# Fitting a nanobody to an AlpA family regulator

A phenylalanine sits in a loop beside a proline, offering a small greasy patch among charged neighbours. It belongs to our target, an AlpA family phage regulatory protein from Lactiplantibacillus. Every structure and outcome here is a computed prediction, untested by experiment.

Target sequence: MQVVSIKKNPKYQAGGQPKKWLKGVELAAEWNVSPSTISNLARREDFPLPSDVALGARQYNWAEVSRWRAEENKRKQDRRK

Starting nanobody: QWQLVESGGGLVQAGGSLRLSCTASGFTGRIISMGWYRQTAGNEREWVAFIYDGGETVYADSVKGRFTISRDNAKNTVYLQMNSLKPEDTAVYYCATRARSPYGSYRYWGQGTPVTVSS

A model of the two together, with the target as the first chain:
């Protein structure tokens, strides 16, 4: 019965801005999706969610992924025809 | 084994234009995306724009509508057309790429090309 450690989103605590670099679980919390959704987006072949790996840790630049998400939404709408 | 060669920087008056280019060579894996960051003295590098191997582009809000990123697929070369330049665009511009490897996606950096926009 363990919910949620998913806890409070720090961006609402720290003046409304998330950290510049996020771990996958932190990004998942920001977007209200599962961590596996973030992982799958980062590994997909087509237009992957931008990430960087250093020493085995995958990290996400908040500004970059935010603009990626906007472009992904636009891209999905453009491909509806 | 990677080489990122940047060019096109310089001095320009406000309202003017510059075109940066960056060529990646020596790579034997797959390039996922190429683009630019920029940095002013005393500050962290700021993301500017990237283009992906499928043609998708993403821009920082501060440059959207003024900068255009494009790619020459035959040469692994990316271009940043910078129009309506402002003094606030003054920075060292760093080409960056992301490449796929068995261990993840790794980012590589160029040496930087300075851009100065004078009033």
């Amino acid at each position: 019965m363990q919910v949620v450690s998913i806890k409070k989103n720090p961006k609402y605590q720290a003046g409304g801005q998330p950290k510049k670099w996020l771990k996958g679980v932190e990004l998942a919390a920001e977007w209200n999706v599962s961590p596996s959704t973030i992982s799958n987006l980062a590994r997909r072949e087509d237009f992957p969610l931008p990430s960087d790996v250093a020493l085995g840790a995958r990290q996400y630049n908040w500004a970059e992924v935010s603009r990626w998400r906007a472009e992904e939404n636009k891209r999905k709408q453009d491909r509806r025809k | 084994q990677w080489q990122l060669v940047e060019s096109g920087g310089g001095l320009v008056q406000a309202g003017g234009s510059l075109r940066l280019s960056c060529t990646a060579s020596g790579f034997t894996g797959r390039i996922i995306s190429m683009g630019w960051y920029r940095q002013t003295a005393g500050n962290e590098r700021e993301w500017v724009a990237f283009i992906y191997d499928g043609g998708e582009t993403v821009y920082a809000d501060s440059v959207k509508g003024r900068f255009t990123i494009s790619r020459d697929n035959a040469k692994n070369t990316v271009y940043l057309q910078m129009n309506s330049l402002k003094p606030e665009d003054t920075a060292v511009y760093y080409c960056a790429t992301r490449a796929r490897s068995p261990y993840g996606s790794y980012r590589y950096w160029g040496q930087g090309t300075p851009v100065t926009v004078s009033s």

Numbering is sequential along each chain, with no antibody scheme. Initially, the binder's Ile32, Tyr52 and Glu56 cover that patch, the target's Phe47 and Pro48. Each candidate is built on the best design so far and compared with it.

## 1. Thr57Asp + Ser105Asn

Q: The binder's Thr57, in CDR2, grazes target Glu71, while its Ser105, in CDR3, shares a backbone hydrogen bond with target Val53. Say we engineer in Thr57Asp + Ser105Asn. Gain, loss or no real change?

A: A predicted loss, so the starting design stays. The binder cannot be placed confidently, and neither substitution can be singled out.

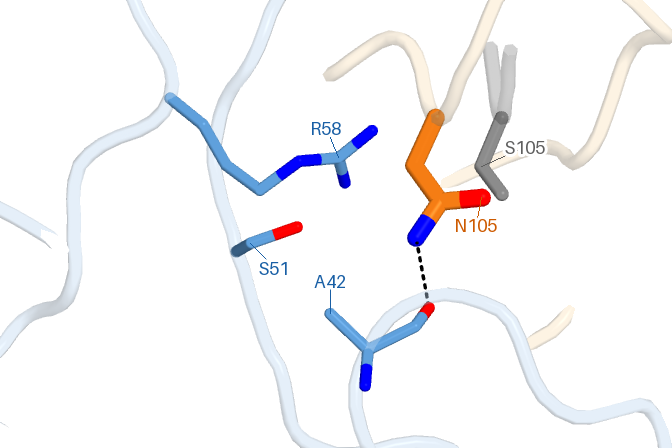
Ser105Asn, with the old side chain gray, the new one orange, and target Ala42, Ser51 and Arg58 blue. Here and below, any dashes link polar atoms that lie close in one sampled model; the text follows the consensus of the predictions, so the two can differ.

## 2. Gly54Asn

Q: Gly54, in CDR2, has no steady target contact. Does Gly54Asn reduce affinity?

A: Yes, predicted affinity falls and the placement is uncertain. No lost contact explains this, and glycine stays.

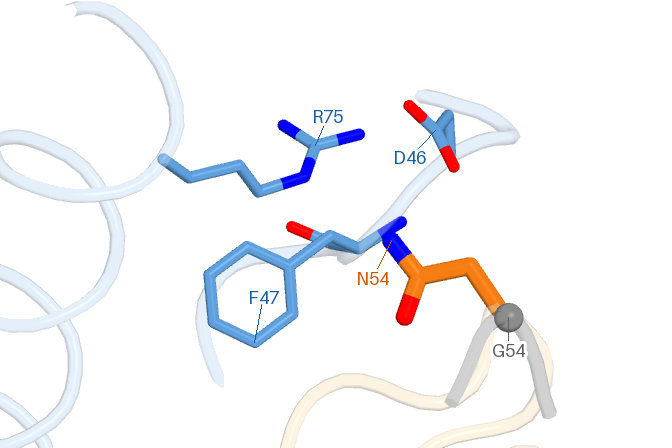
Gly54Asn laid onto the earlier pose, near target Asp46, Phe47 and Arg75.

## 3. Tyr52Thr + Gly104Leu

Q: CDR2's Tyr52 rests on target Phe47 and Pro48, and CDR3's Gly104 brushes target Val53 and Arg58. What does Tyr52Thr + Gly104Leu do to affinity?

A: Computed affinity decreases, with no reliable pose, and the pair is dropped. Threonine may be too small to cover the patch, though leucine could also crowd CDR3.

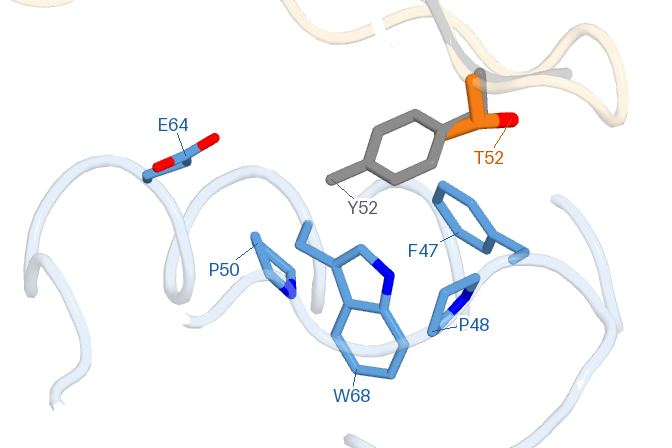
Tyr52Thr laid onto the earlier pose, near target Phe47, Pro48 and Pro50.

## 4. Val58Leu + Ser105Asn

Q: CDR2's Val58 lies against target Arg67 and Glu71, and binder Ser105 bonds to the backbone of target Val53. Suppose we make Val58Leu + Ser105Asn. Gain, loss or neither?

A: A predicted gain, and both carry forward. Leu58 touches target Trp68 and Glu71, while Asn105 keeps the backbone bond. A longer hydrophobic side chain reaching the tryptophan plausibly helps, although its effect is not isolated.

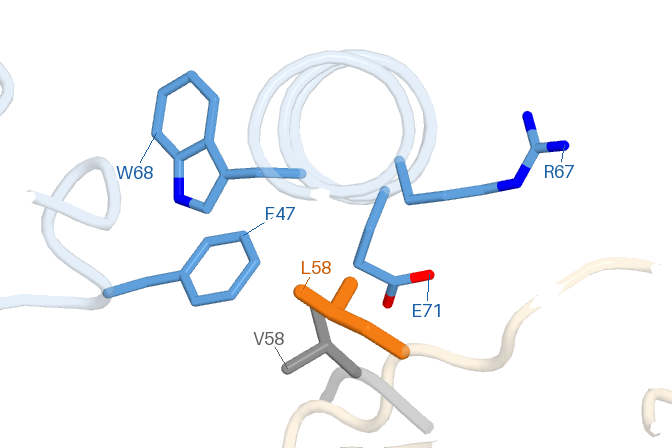
Val58Leu among target Phe47, Arg67, Trp68 and Glu71.

## 5. Glu56Tyr

Q: CDR2's Glu56 touches target Phe47 and forms a salt bridge with Arg75, but sits near the target's similarly charged Asp46. Does Glu56Tyr weaken binding?

A: Yes, modelled binding weakens, with no dependable pose, so glutamate stays. Removing the repulsion may not make up for trading a salt bridge for a bulky ring.

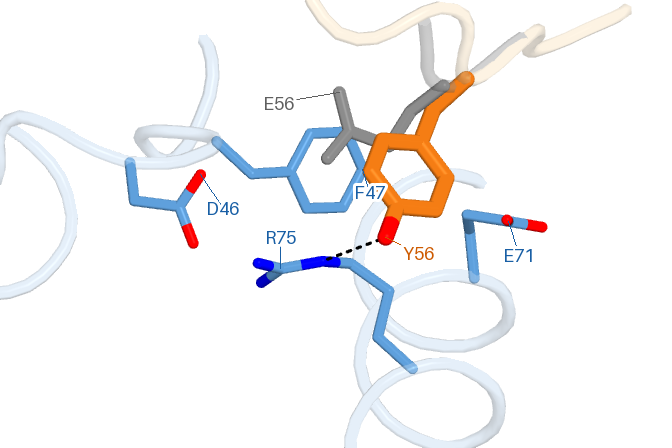
Glu56Tyr beside target Asp46, Phe47, Glu71 and Arg75.

## 6. Asn105Leu + Arg107Glu

Q: In CDR3, Asn105 bonds to the backbone of target Val53, and Arg107 leans on target Asp52 in a salt bridge. How does Asn105Leu + Arg107Glu affect affinity?

A: Predicted affinity drops sharply, the placement is unclear, and neither is kept. Putting an acid opposite Asp52 probably turns attraction into repulsion, though leucine may contribute.

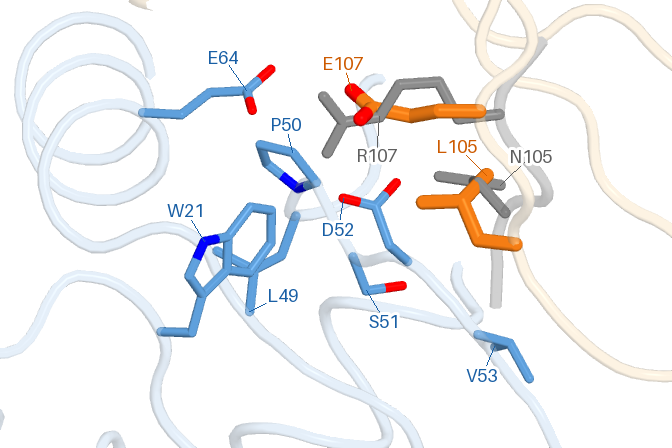
Asn105Leu + Arg107Glu laid onto the earlier pose, near target Asp52, Val53 and Glu64.

## 7. Glu56Trp + Pro102Ser

Q: Binder Glu56 meets target Phe47 and Arg75, while CDR3's Pro102 has no stable partner. Say we introduce Glu56Trp + Pro102Ser. Gain, loss or no real change?

A: A computed loss, without a trustworthy pose, so both are discarded. This echoes tyrosine at 56, but removing proline might also loosen CDR3.

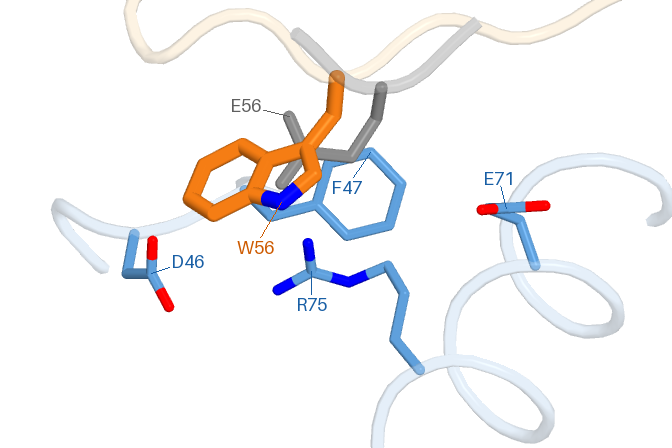
Glu56Trp beside target Asp46, Phe47, Glu71 and Arg75.

## 8. Glu56Tyr + Tyr106Phe

Q: Binder Glu56 pairs with target Arg75, and CDR3's Tyr106 skims target Val53. Does Glu56Tyr + Tyr106Phe reduce affinity?

A: Yes, predicted affinity decreases, the pose is unresolved, and neither stays. Glu56Tyr is already unfavorable alone, and removing the hydroxyl at 106 does not rescue it.

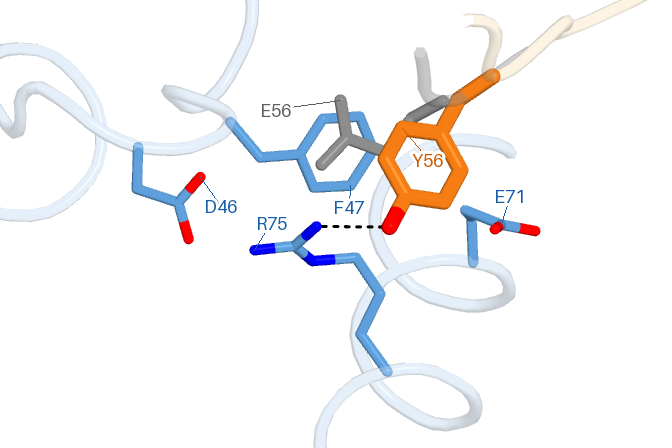
Glu56Tyr with target Asp46, Phe47, Glu71 and Arg75.

## 9. Arg98Trp

Q: CDR3's Arg98 forms salt bridges with target Asp52 and Glu64. What is the effect of Arg98Trp?

A: Predicted affinity increases, and tryptophan is kept. It settles on target Pro50 and Ser51, and the binder shifts. Framework Tyr37 now meets target Trp21 and Asn61, framework Glu44 also reaches Trp21, and binder Glu56 escapes target Asp46.

In exchange, binder Tyr52 leaves target Pro48, and Arg107 loses its salt bridge to target Asp52. Aromatic rings sit well against proline, and the new packing seems to outweigh the lost charge pairs.

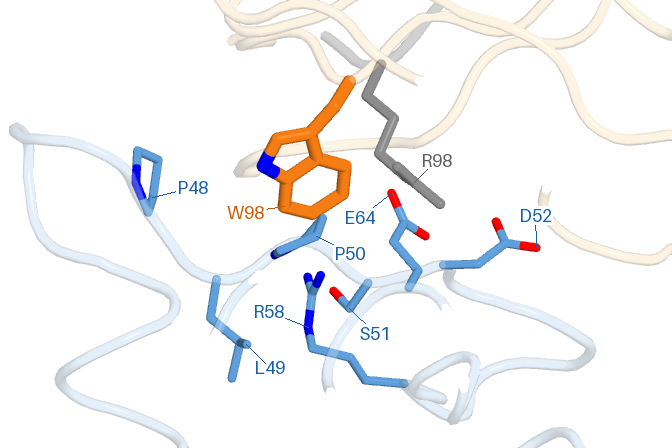
Arg98Trp near target Pro50, Ser51, Asp52 and Glu64.

## 10. Ile32Leu + Gly54Asn

Q: CDR1's Ile32 rests on target Pro48, and binder Gly54 makes no lasting contact. Suppose we make Ile32Leu + Gly54Asn. Gain, loss or neither?

A: A large predicted loss, with no clear placement, so both are dropped. Leucine's different branching may fit Pro48 poorly, but Gly54Asn also hurts alone in candidate 2.

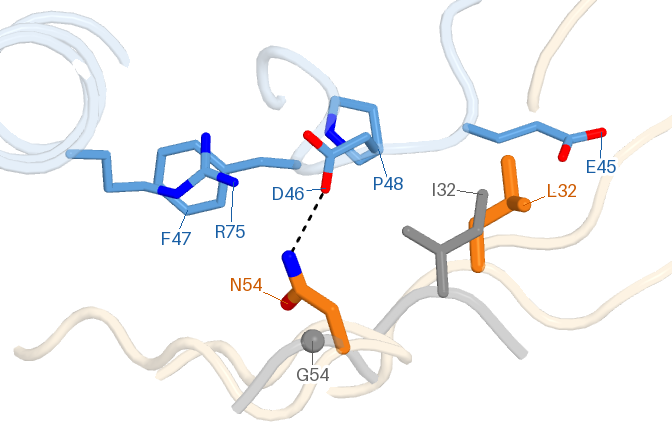
Ile32Leu + Gly54Asn near target Asp46, Phe47 and Pro48.

## 11. Glu56Ile + Arg100Ala

Q: Binder Glu56 now touches target Phe47 and Glu71 and pairs with Arg75, while CDR3's Arg100 pairs with target Glu45. Does Glu56Ile + Arg100Ala weaken binding?

A: No, predicted affinity seems steady, and the best design so far stands. Both salt bridges vanish and Ala100 finds no steady partner, but Ile56 still touches Phe47 and Glu71. The substitutions could each be neutral or could cancel out.

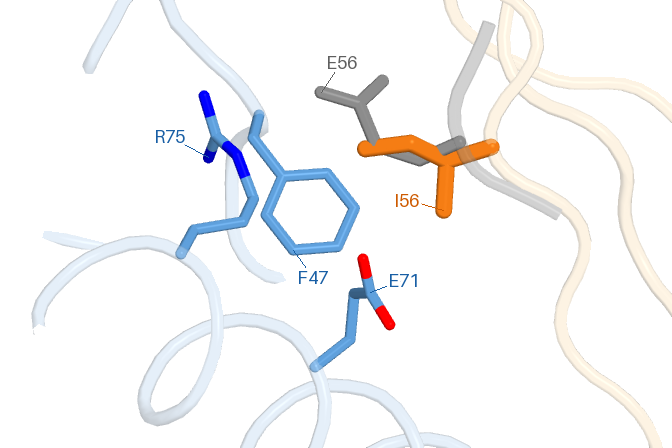
Glu56Ile beside target Phe47, Glu71 and Arg75.

## 12. Glu56Gly + Tyr106Ser

Q: Binder Glu56 contacts target Phe47, Glu71 and Arg75, and binder Tyr106 now lies against target Val53. How does Glu56Gly + Tyr106Ser affect affinity?

A: Computed affinity falls steeply, no convincing pose emerges, and neither is kept. Shrinking both side chains probably strips packing from two places at once.

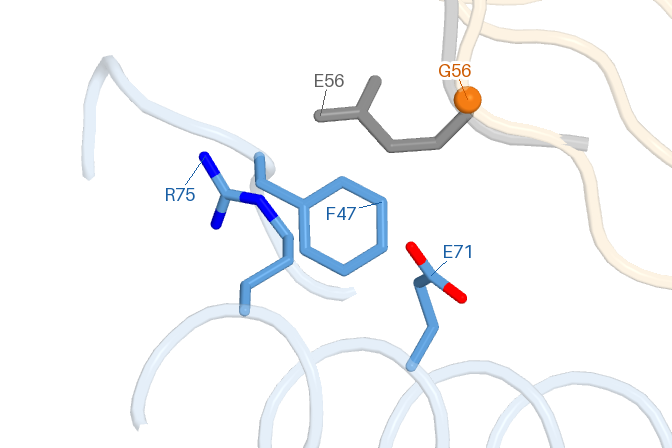
Glu56Gly laid onto the earlier pose, near target Phe47, Glu71 and Arg75.

## 13. Glu56His + Tyr106Ile

Q: Binder Glu56 still pairs with target Arg75, and Tyr106 still covers target Val53. Say we try Glu56His + Tyr106Ile. Gain, loss or no real change?

A: A predicted loss, so neither stays. His56 touches target Phe47 and Arg75 and hydrogen bonds to Glu71, while binder Trp98 trades target Ser51 for Pro48 and Leu49. Ile106 loses hold of Val53, which may outweigh these new contacts.

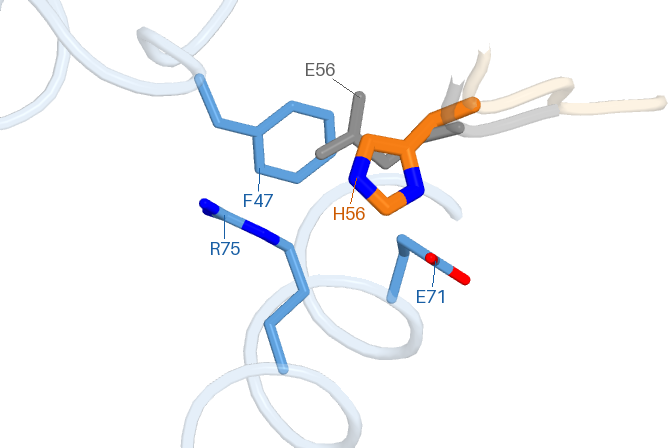
Glu56His beside target Phe47, Glu71 and Arg75.

## 14. Arg100Asn + Tyr106Phe

Q: In CDR3, Arg100 pairs with target Glu45 and Tyr106 rests on target Val53. Does Arg100Asn + Tyr106Phe reduce affinity?

A: Yes, predicted affinity falls greatly, the pose is uncertain, and both are discarded. Candidate 11 tolerates losing the same salt bridge, so the contacts alone do not explain this.

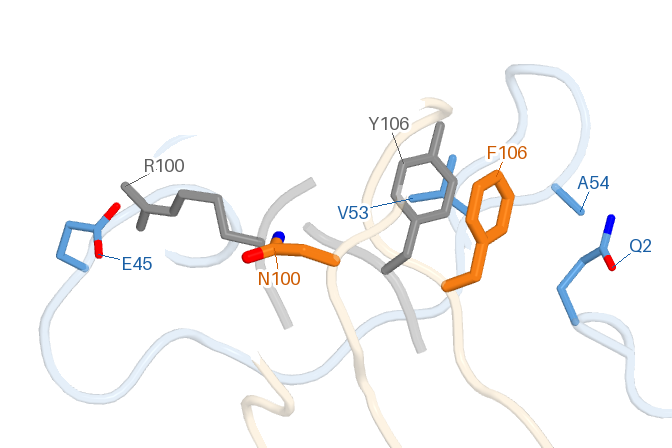
Arg100Asn + Tyr106Phe near target Gln2, Glu45, Val53 and Ala54.

## 15. Ile32Val + Glu56Ile

Q: Binder Ile32 sits on target Pro48, and binder Glu56 meets target Phe47, Glu71 and Arg75. What does Ile32Val + Glu56Ile do to affinity?

A: Modelled affinity increases, and both carry forward. Val32 keeps Pro48, and Ile56 nestles against all three of glutamate's partners, plausibly suiting the ring and the carbon stems of the charged residues. Neither substitution is isolated.

Elsewhere, binder Phe50 gains target Pro50 and Glu64, and the backbone of binder Arg45 bonds to target Lys20. The framework contacts with target Trp21 and Asn61 disappear.

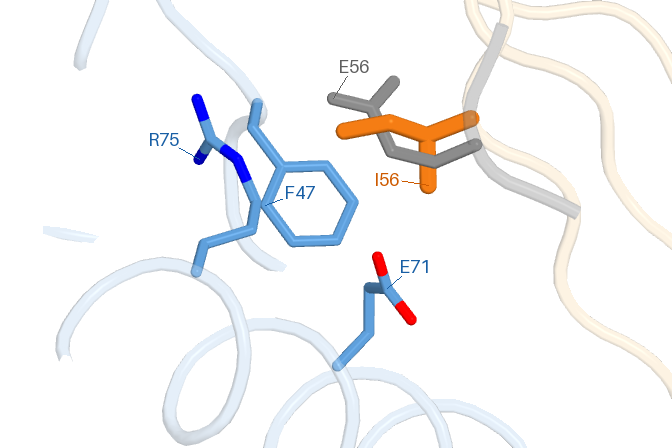
Glu56Ile among target Phe47, Glu71 and Arg75.

## 16. Tyr103Gly + Asn105Asp

Q: In CDR3, Tyr103 has no steady partner, and Asn105 only brushes target Ala42, Pro48 and Arg58. Suppose we make Tyr103Gly + Asn105Asp. Gain, loss or neither?

A: A predicted gain, and both are kept. Asp105 forms a salt bridge with Arg58, while Gly103 remains unengaged. Binder Arg100 gains the backbone of target Ala42 and leans on Arg43, though binder Arg30 loses its salt bridge to target Glu45 and binder Tyr37 its packing against target Glu64. The new charge pair and a more flexible loop may both help.

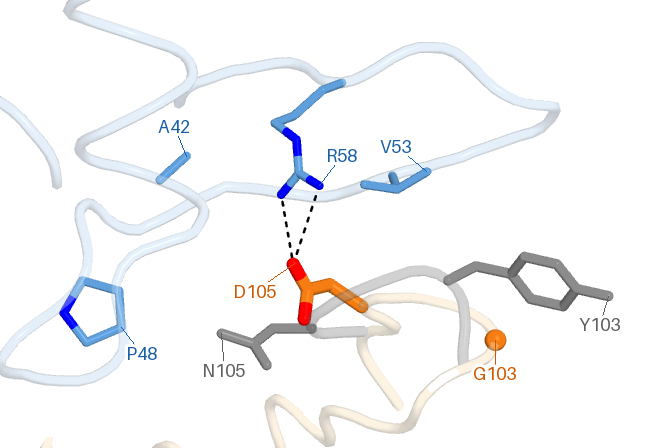
Tyr103Gly + Asn105Asp near target Ala42, Pro48, Val53 and Arg58.

## 17. Gly54Asn

Q: Binder Gly54 still lacks a steady contact. Does Gly54Asn reduce affinity in this setting?

A: No, predicted affinity seems steady, and glycine stays. Asn54 only grazes target Asp46, Phe47 and Arg75. The contrast with candidate 2 suggests that a substitution's cost depends on the design around it.

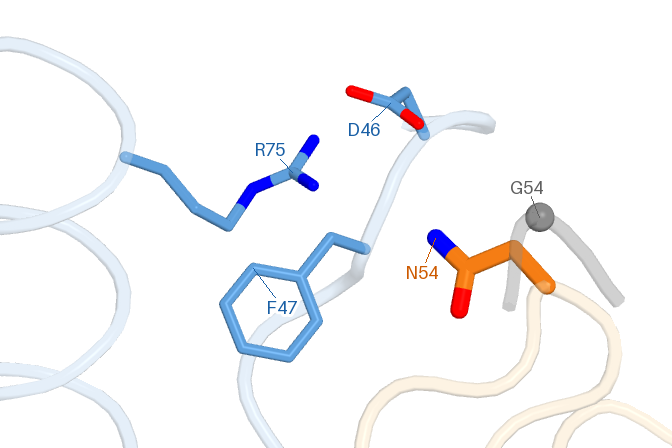
Gly54Asn near target Asp46, Phe47 and Arg75.

## What this target wants

Candidate 16 is the best overall, carrying Ile32Val + Glu56Ile + Val58Leu + Arg98Trp + Tyr103Gly + Ser105Asp. It is predicted to be far better than the start, with moderate confidence in its interface.

Final nanobody: QWQLVESGGGLVQAGGSLRLSCTASGFTGRIVSMGWYRQTAGNEREWVAFIYDGGITLYADSVKGRFTISRDNAKNTVYLQMNSLKPEDTAVYYCATWARSPGGDYRYWGQGTPVTVSS

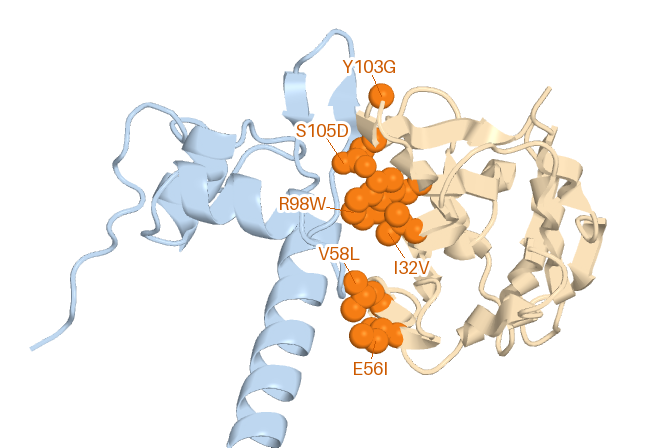
The final complex, with the target pale blue, the binder pale orange and side chains that differ from the start as orange spheres.

The predictions favor hydrophobic cover over the target loop from Phe47 to Pro50. The binder supplies aromatic rings at 50, 52 and 98 and branched aliphatic side chains at 32, 56 and 58, with Leu58 also reaching target Trp68. Framework Trp47 rests on the target's helix. Among the retained substitutions, only Arg98Trp shows its benefit alone.

Around this core, they favor complementary charges: binder Glu44, Asp61, Asp105 and Arg107 face target Lys20, Arg67, Arg58 and Glu64, respectively. Binder Arg30 and Arg100 add hydrogen bonds to the target's backbone.

They argue against tyrosine at binder position 56 and find no benefit in asparagine at 54. More tentatively, since the evidence comes from paired substitutions, they advise avoiding other rings or glycine at 56, leucine at 32, an acid at 107, and the replacement of Tyr52 or Tyr106.